Side-chain preferences of a nanobody against a Brachyspira sensor histidine kinase

The nanobody covered a surface of β-strands and adjoining loops on a sensor histidine kinase from Brachyspira, possibly a single domain of that protein. Hydrophobic side chains lay across this surface, with polar and charged groups among them. All structures and statements about binding here came from computation, not experiment.

Target sequence: MLIILTKNSFFIIEKPVRIYKASINGTLIKNYNLIIEDDQRHKFFILSSDCLDTIDRGYITICDRIKWNIKSKSPDPFIDFTNYEEGKQ

Starting nanobody sequence: QVQLQESGGGLVQAGGSLRLSCAASGTTFIPVMSGWYRQAPGKERELVAGILSDGRTYYADSVKSRFTISRDNAKNTVYLQMNSLKPEDTAVYYCAALYRSNLRKHYWGQGTQVTVSS

Co-folded model of the target and the binder:
């Protein structure tokens, strides 16, 4: 289970199975999404930014938390992205 | 249809206190997570505090120790106690909730204005 906090929302993802980055085309401004998919194929759009570095840091943060939680006796489901700047929504 | 209604906002002097309430109607279920967000003019909306159905809480660093989130399940109501208010706390405060039936659907109140004068 992950609980993810952003400036604009909060998410509860009970069984995350995939984490990936996707670009959004079809506008004059290129944006990137950080996406988590659960075991029921639901997609959660965690971060959206025109800065790929922001999305890359978010991706690494989530992956590192999942790796930690698998090995830890005291897993921590909370990920705080409230200091991340999101792109326009 | 779930509806959230905030109350308790208003004008208060710096150092004062307010208690915000968020009453849920149209459901008997307790949300998996409830939260308070705020948005000041010209700024992005920011998470202030959150509470899980199991009682775990989160606070933004800017409000930690001054604000307290709580829940009364019998009244289906979430509270934000705001103490030692500062002019920087001036914003529209929004209640939000997530329910187990659809964790991708956020329910939002219409907001309540909090104004802190110096």
């Amino acid at each position: 289970m992950l609980i993810i906090l952003t400036k604009n929302s909060f998410f509860i993802i009970e069984k995350p199975v995939r984490i990936y980055k996707a670009s959004i085309n079809g506008t004059l401004i290129k944006n990137y999404n950080l996406i988590i998919e659960d075991d029921q194929r639901h997609k959660f759009f965690i971060l959206s930014s025109d800065c790929l570095d922001t999305i890359d840091r978010g991706y690494i943060t989530i992956c590192d938390r999942i790796k930690w939680n698998i090995k830890s006796k005291s897993p921590d489901p909370f990920i705080d992205f409230t200091n991340y700047e999101e792109g326009k929504q | 249809q779930v509806q959230l209604q905030e109350s308790g906002g208003g004008l208060v002097q710096a150092g004062g206190s307010l208690r915000l309430s968020c009453a849920a109607s149209g459901t008997t279920f307790i949300p998996v997570m409830s939260g308070w967000y705020r948005q000041a003019p010209g700024k992005e909306r920011e998470l202030v505090a959150g509470i899980l159905s199991d009682g775990r809480t989160y606070y933004a660093d800017s409000v930690k120790s001054r604000f307290t989130i709580s829940r009364d399940n019998a009244k289906n109501t979430v509270y934000l106690q705001m103490n030692s208010l500062k002019p920087e706390d001036t914003a529209v405060y929004y209640c939000a909730a997530l329910y187990r039936s659809n964790l991708r659907k956020h329910y939002w109140g219409q907001g309540t204005q909090v104004t802190v004068s110096s």

Residues were numbered sequentially along each chain, not by an antibody scheme. Each step mutated the parent, the best nanobody so far.

The first step, R100Y in CDR3, ranked worse than the starting design. R100 had formed a salt bridge with target E14, and the variant could not be placed on the target with confidence. Tyrosine carries no positive charge, so loss of that pairing was a likely cause.

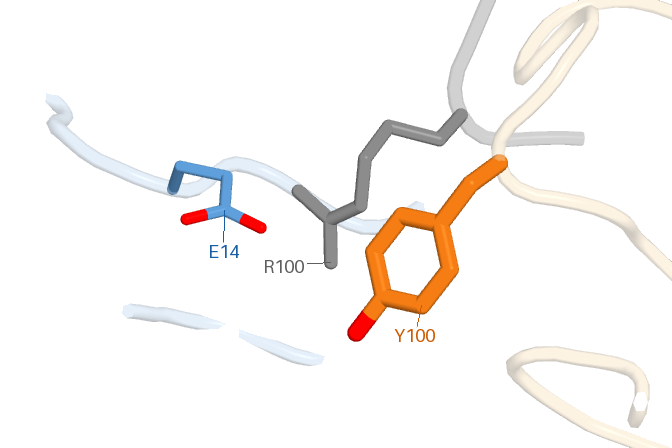
R100Y beside target E14, with the old side chain gray, the new one orange and target residues blue. Dashes in these pictures mark polar contacts in a single prediction; the description keeps to bonds found in a majority of the models.

The triple mutation R56H/Y58R/R100E was predicted to destabilize the complex. In CDR2, R56 had rested against target F78, while Y58 had touched target L5 and hydrogen-bonded to D80 and T82. No reliable pose emerged. Glutamate at 100 might have repelled target E14, but its effect could not be separated from the loss of the tyrosine ring or the change at 56.

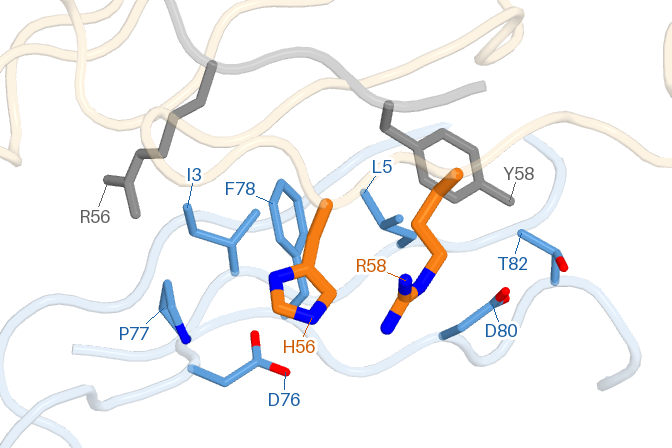
Y58R and R56H near target L5, F78, D80 and T82.

With G50P in CDR2, the modelled interface improved greatly, and the variant became the parent. Glycine had made no stable contact, whereas proline lay against target L5. Framework Y37 gained a hydrogen bond to the backbone of target T6 and binder L103 reached target F44, although binder V32 left target I12. The nonpolar ring probably filled a gap and may also have stiffened the backbone.

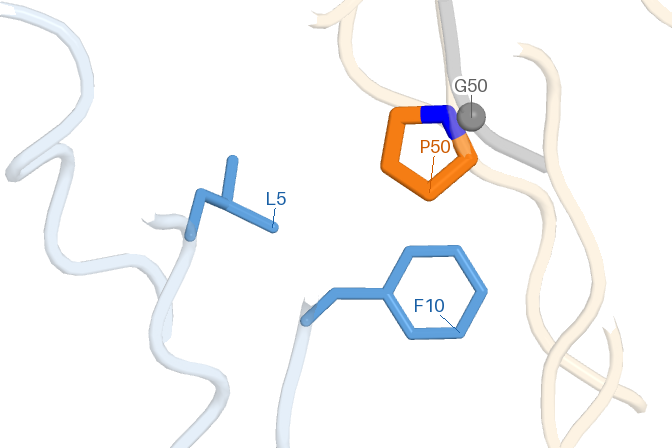
G50P with target L5 and F10.

M33F/L98T/K105Y ranked far worse. M33 in CDR1 had contacted target I3 and F10, and L98 in CDR3 had also met F10, while K105 had no persistent partner. The variant's binding mode was uncertain. A rigid ring in place of flexible methionine, or polar threonine beside F10, could have disturbed the hydrophobic packing, but neither was tested alone.

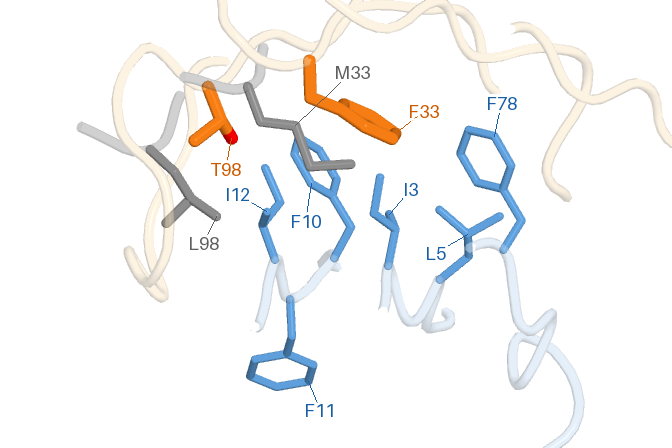
M33F and L98T near target I3, F10 and I12.

Predicted affinity was much lower for G35R/L52M/L103W, which also lacked a trustworthy pose. G35 in CDR1 had only grazed target F10, L52 in CDR2 had contacted target I3 and F78, and L103 in CDR3 had lain across target I12, E14 and F44. Arginine and tryptophan both added considerable bulk, making crowding a plausible explanation.

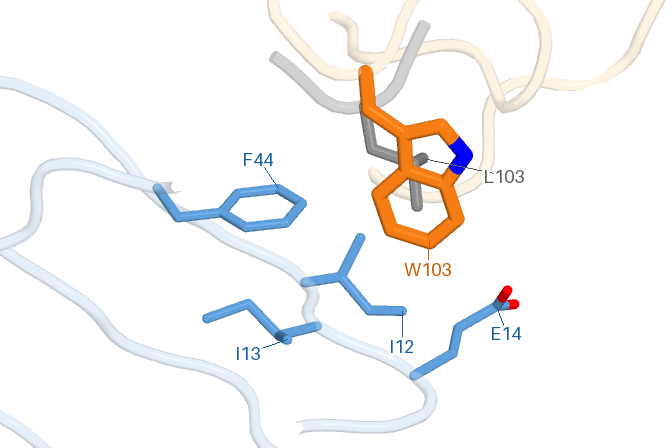
L103W near target I12, E14 and F44, with the variant superimposed on the parent's pose.

H106R in CDR3 was predicted to destabilize the complex severely. Arginine kept histidine's hydrogen bond to target S9 and its contact with F10, but lost the hydrogen bond to the F10 backbone. Binder Y37 also parted from target T6 and K7, and new contacts with target I12 did not compensate. The longer side chain seemed poorly suited to reaching the nearby backbone.

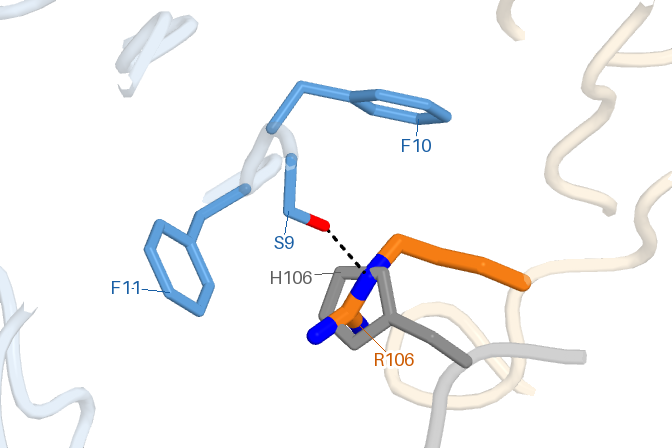
H106R with target S9 and F10.

The modelled interface deteriorated sharply with T57M/Y58I/A96W, and no dependable pose was found. T57 had merely brushed target F78, but Y58 had covered target L5, F78 and D80 and hydrogen-bonded to D80, a bond that isoleucine's side chain cannot make. Tryptophan may also have been too large where binder A96 had met target F10.

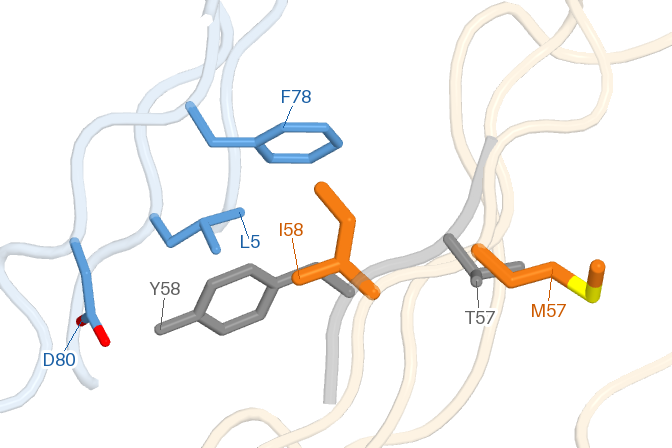
Y58I and T57M near target L5, F78 and D80, with the variant overlaid on the parent's pose.

H106N ranked far better and was carried forward. Asparagine gave up the hydrogen bond to target S9 but kept the one to the F10 backbone, along with contact with both residues. Binder V32 and M33 now reached target I12 and binder P50 reached target F78, although R45 lost its bond to target N8 and L103 left target F44. Read alongside H106R, this suggested that a compact side chain bonding to the backbone mattered more than the bond to S9.

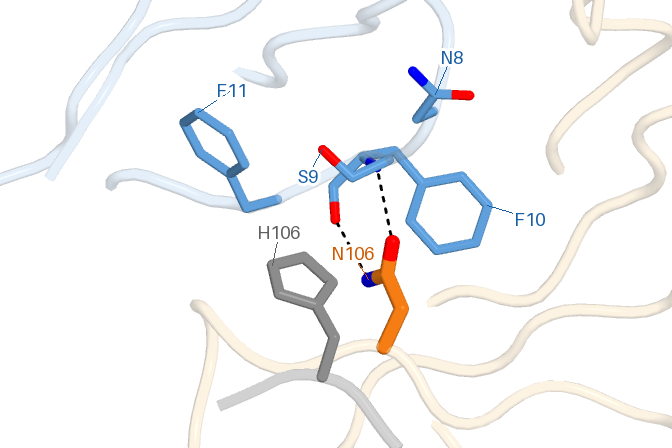
H106N with target N8, S9 and F10.

For L98Y, predicted affinity was far lower. Leucine had contacted target F10, F11 and I12, and tyrosine retained only F10 and I12. Binder L103 lost a main-chain hydrogen bond with target I12, and binder N106 slipped off target S9, though R56 gained a bond to the backbone of target P75. The ring may have pushed CDR3 away from the strand.

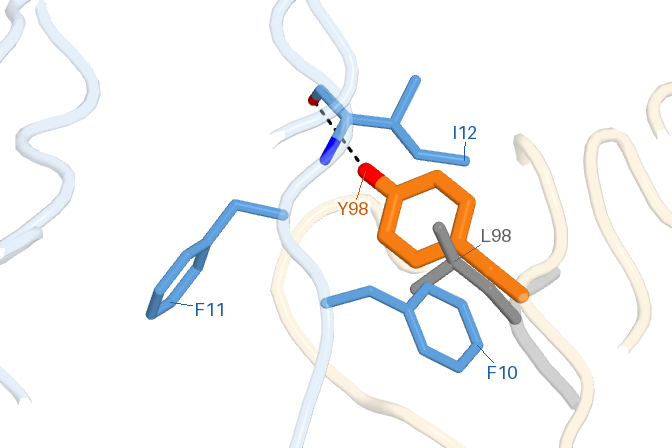
L98Y with target F10, F11 and I12.

I30S/L98A/R104Y was predicted to stabilize the complex and supplied the next parent. Position 30 in CDR1 had no lasting contact before or after, and A98 touched only target F10. In CDR3, Y104 preserved arginine's contacts with target H42 and F44 and added a hydrogen bond to D38. Framework W108 reached target F10 and binder R56 bonded to the target P75 backbone, while V32 and Y37 lost some contacts. A ring among aromatic neighbours and a hydroxyl beside a carboxylate offered a sensible explanation, but no one mutation could be credited.

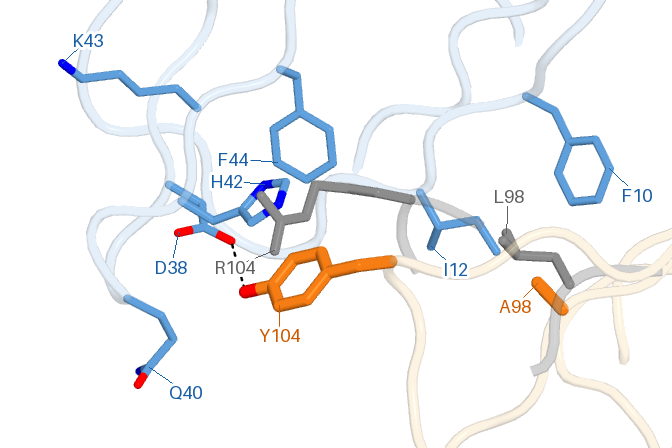
R104Y and L98A with target F10, D38, H42 and F44.

L52W/A96E/Y104H ranked much worse. W52 still contacted target I3 and F78, and E96 gained hydrogen bonds to target S9 and the F10 backbone. H104 stayed against target H42 and F44 but did not bond to D38. Framework E44 left target K7, and CDR2 lost links to target P75 and, through P50, to F78. Burying a carboxylate beside F10 may have cost more than its new bonds returned.

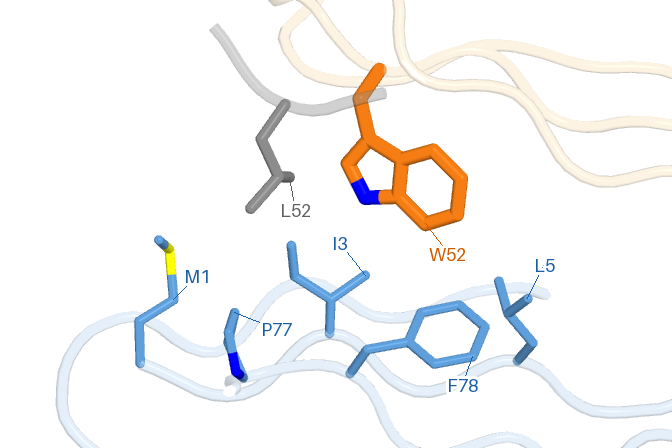
L52W near target I3 and F78.

M33K alone caused the modelled interface to deteriorate markedly, leaving no well-defined pose. Methionine had sat among target I3, F10 and I12. Lysine is similarly long and flexible, so the likely problem was its charge, which is costly to bury among nonpolar side chains.

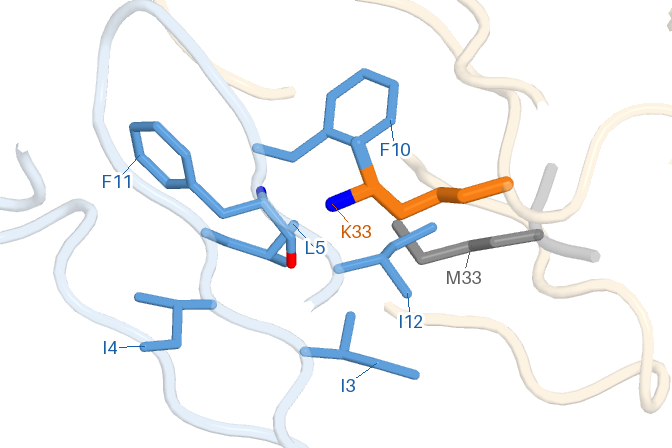
M33K near target I3, F10 and I12.

A98M/Y104T/N106I was predicted to be strongly destabilizing. M98 and I106 both touched target F10, as their predecessors had, but isoleucine could not reproduce the hydrogen bond to its backbone. T104 lost steady contact with target D38, H42 and F44, and framework W108 left F10. Both hydrogen-bonding anchors had disappeared together, so their shares of the loss were unknown.

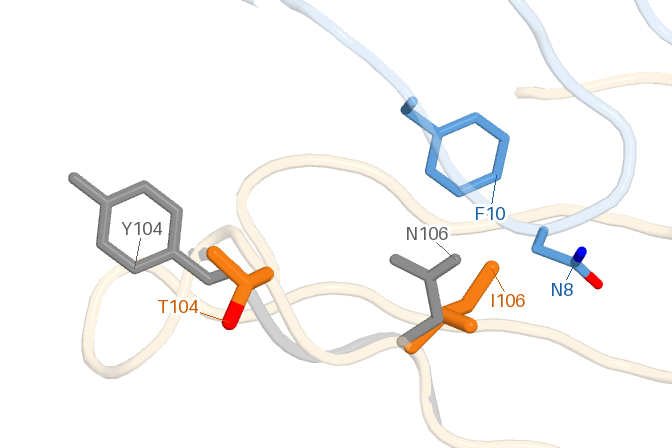
N106I and Y104T, with target N8 and F10 drawn and the parent superimposed on the new pose.

Predicted affinity was also much lower with R56F/R100K/Y104T. F56 met target F78 in place of arginine's contact with P77 and hydrogen bond to the P75 backbone. K100 maintained the salt bridge with target E14. This time T104 reached target H42 and F44, but again made no bond to D38. The lost hydrogen bonds seemed likelier causes than the conservative exchange at 100.

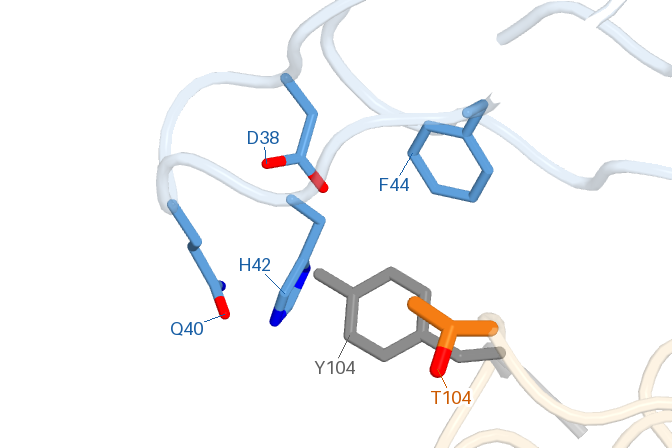
Y104T with target D38, H42 and F44.

F29S in CDR1 left the ranking essentially unchanged, and the parent was retained. Neither side chain engaged the target consistently, which probably explained why so large a chemical change mattered so little.

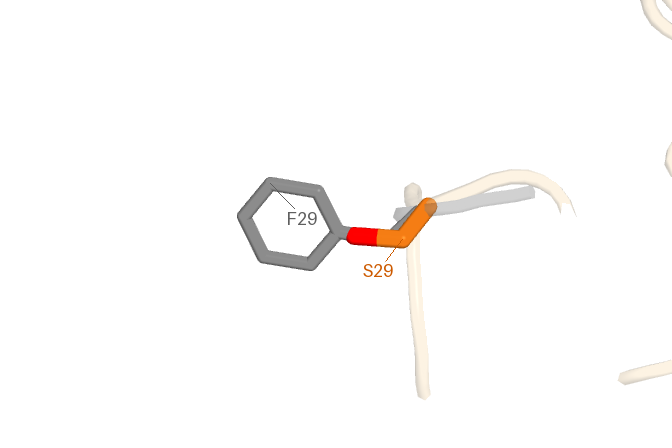
F29S, with no target residue close enough to be drawn.

L52F/T57F/N106W ranked far below the parent and gave no credible pose. L52 had fitted against target I3 and F78, T57 had been at the fringe of F78, and N106 had bonded to the target F10 backbone. Three added aromatic side chains may have overfilled the interface, while also removing asparagine's amide.

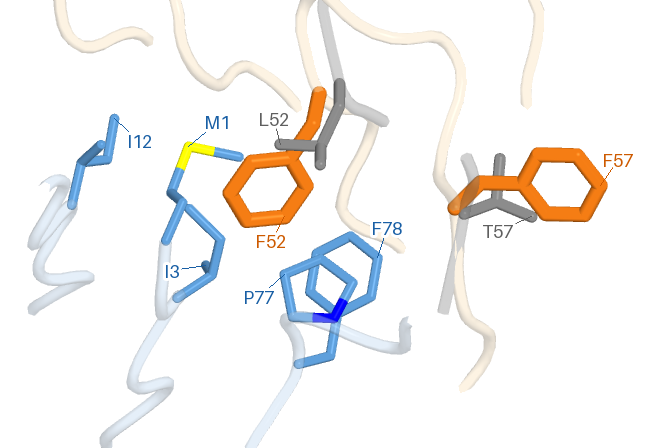
L52F and T57F near target I3 and F78, with the variant placed on the parent's pose.

With A98Y, the modelled interface deteriorated substantially. Tyrosine added target I12 to alanine's contact with F10, but binder L103 moved from target I12 and E14 to H42, and binder Y104 lost its hydrogen bond to target D38. As with L98Y, a ring at this position appeared to displace neighbouring CDR3 residues.

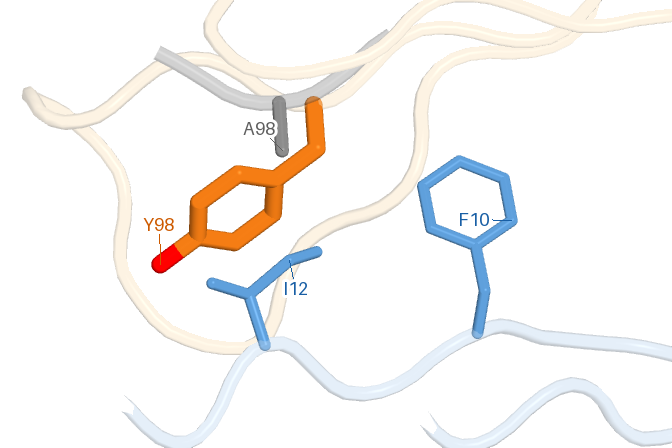
A98Y with target F10 and I12.

The best design overall was therefore I30S/G50P/L98A/R104Y/H106N, which ranked far better than the start and had a confidently predicted interface.

Final nanobody sequence: QVQLQESGGGLVQAGGSLRLSCAASGTTFSPVMSGWYRQAPGKERELVAPILSDGRTYYADSVKSRFTISRDNAKNTVYLQMNSLKPEDTAVYYCAAAYRSNLYKNYWGQGTQVTVSS

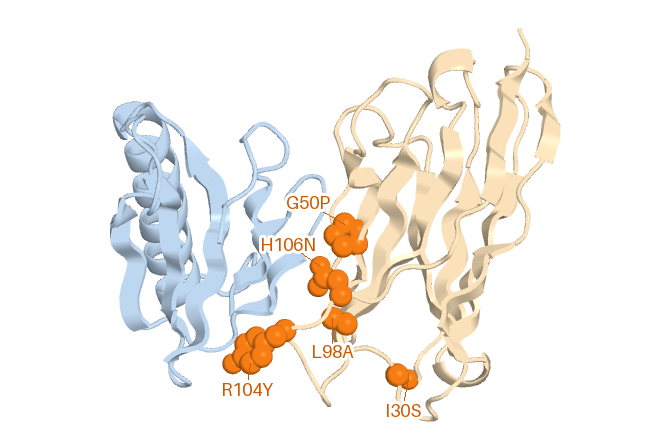
The final complex, with the target pale blue, the binder pale orange and side chains that differ from the start as orange spheres.

Overall, the predictions favored close nonpolar coverage of target I3, L5, F10, I12 and F78, supplied by binder M33, L47, P50 and L52, with small side chains at 96 and 98. Around this core they favored a compact hydrogen-bonding residue at 106 for the target F10 backbone and a positive charge at 100 for target E14. With less direct support, they favored tyrosines at 58 and 104 for target D80 and D38, and arginine at 56 for the target P75 backbone. Framework Y37 and E44 held the target loop from T6 to S9, though neither was varied. The clearest things to avoid were lysine at 33, tyrosine at 98 or 100 and arginine at 106. Combinations that added bulk near target F10 or F78 also ranked poorly, even when they created new contacts.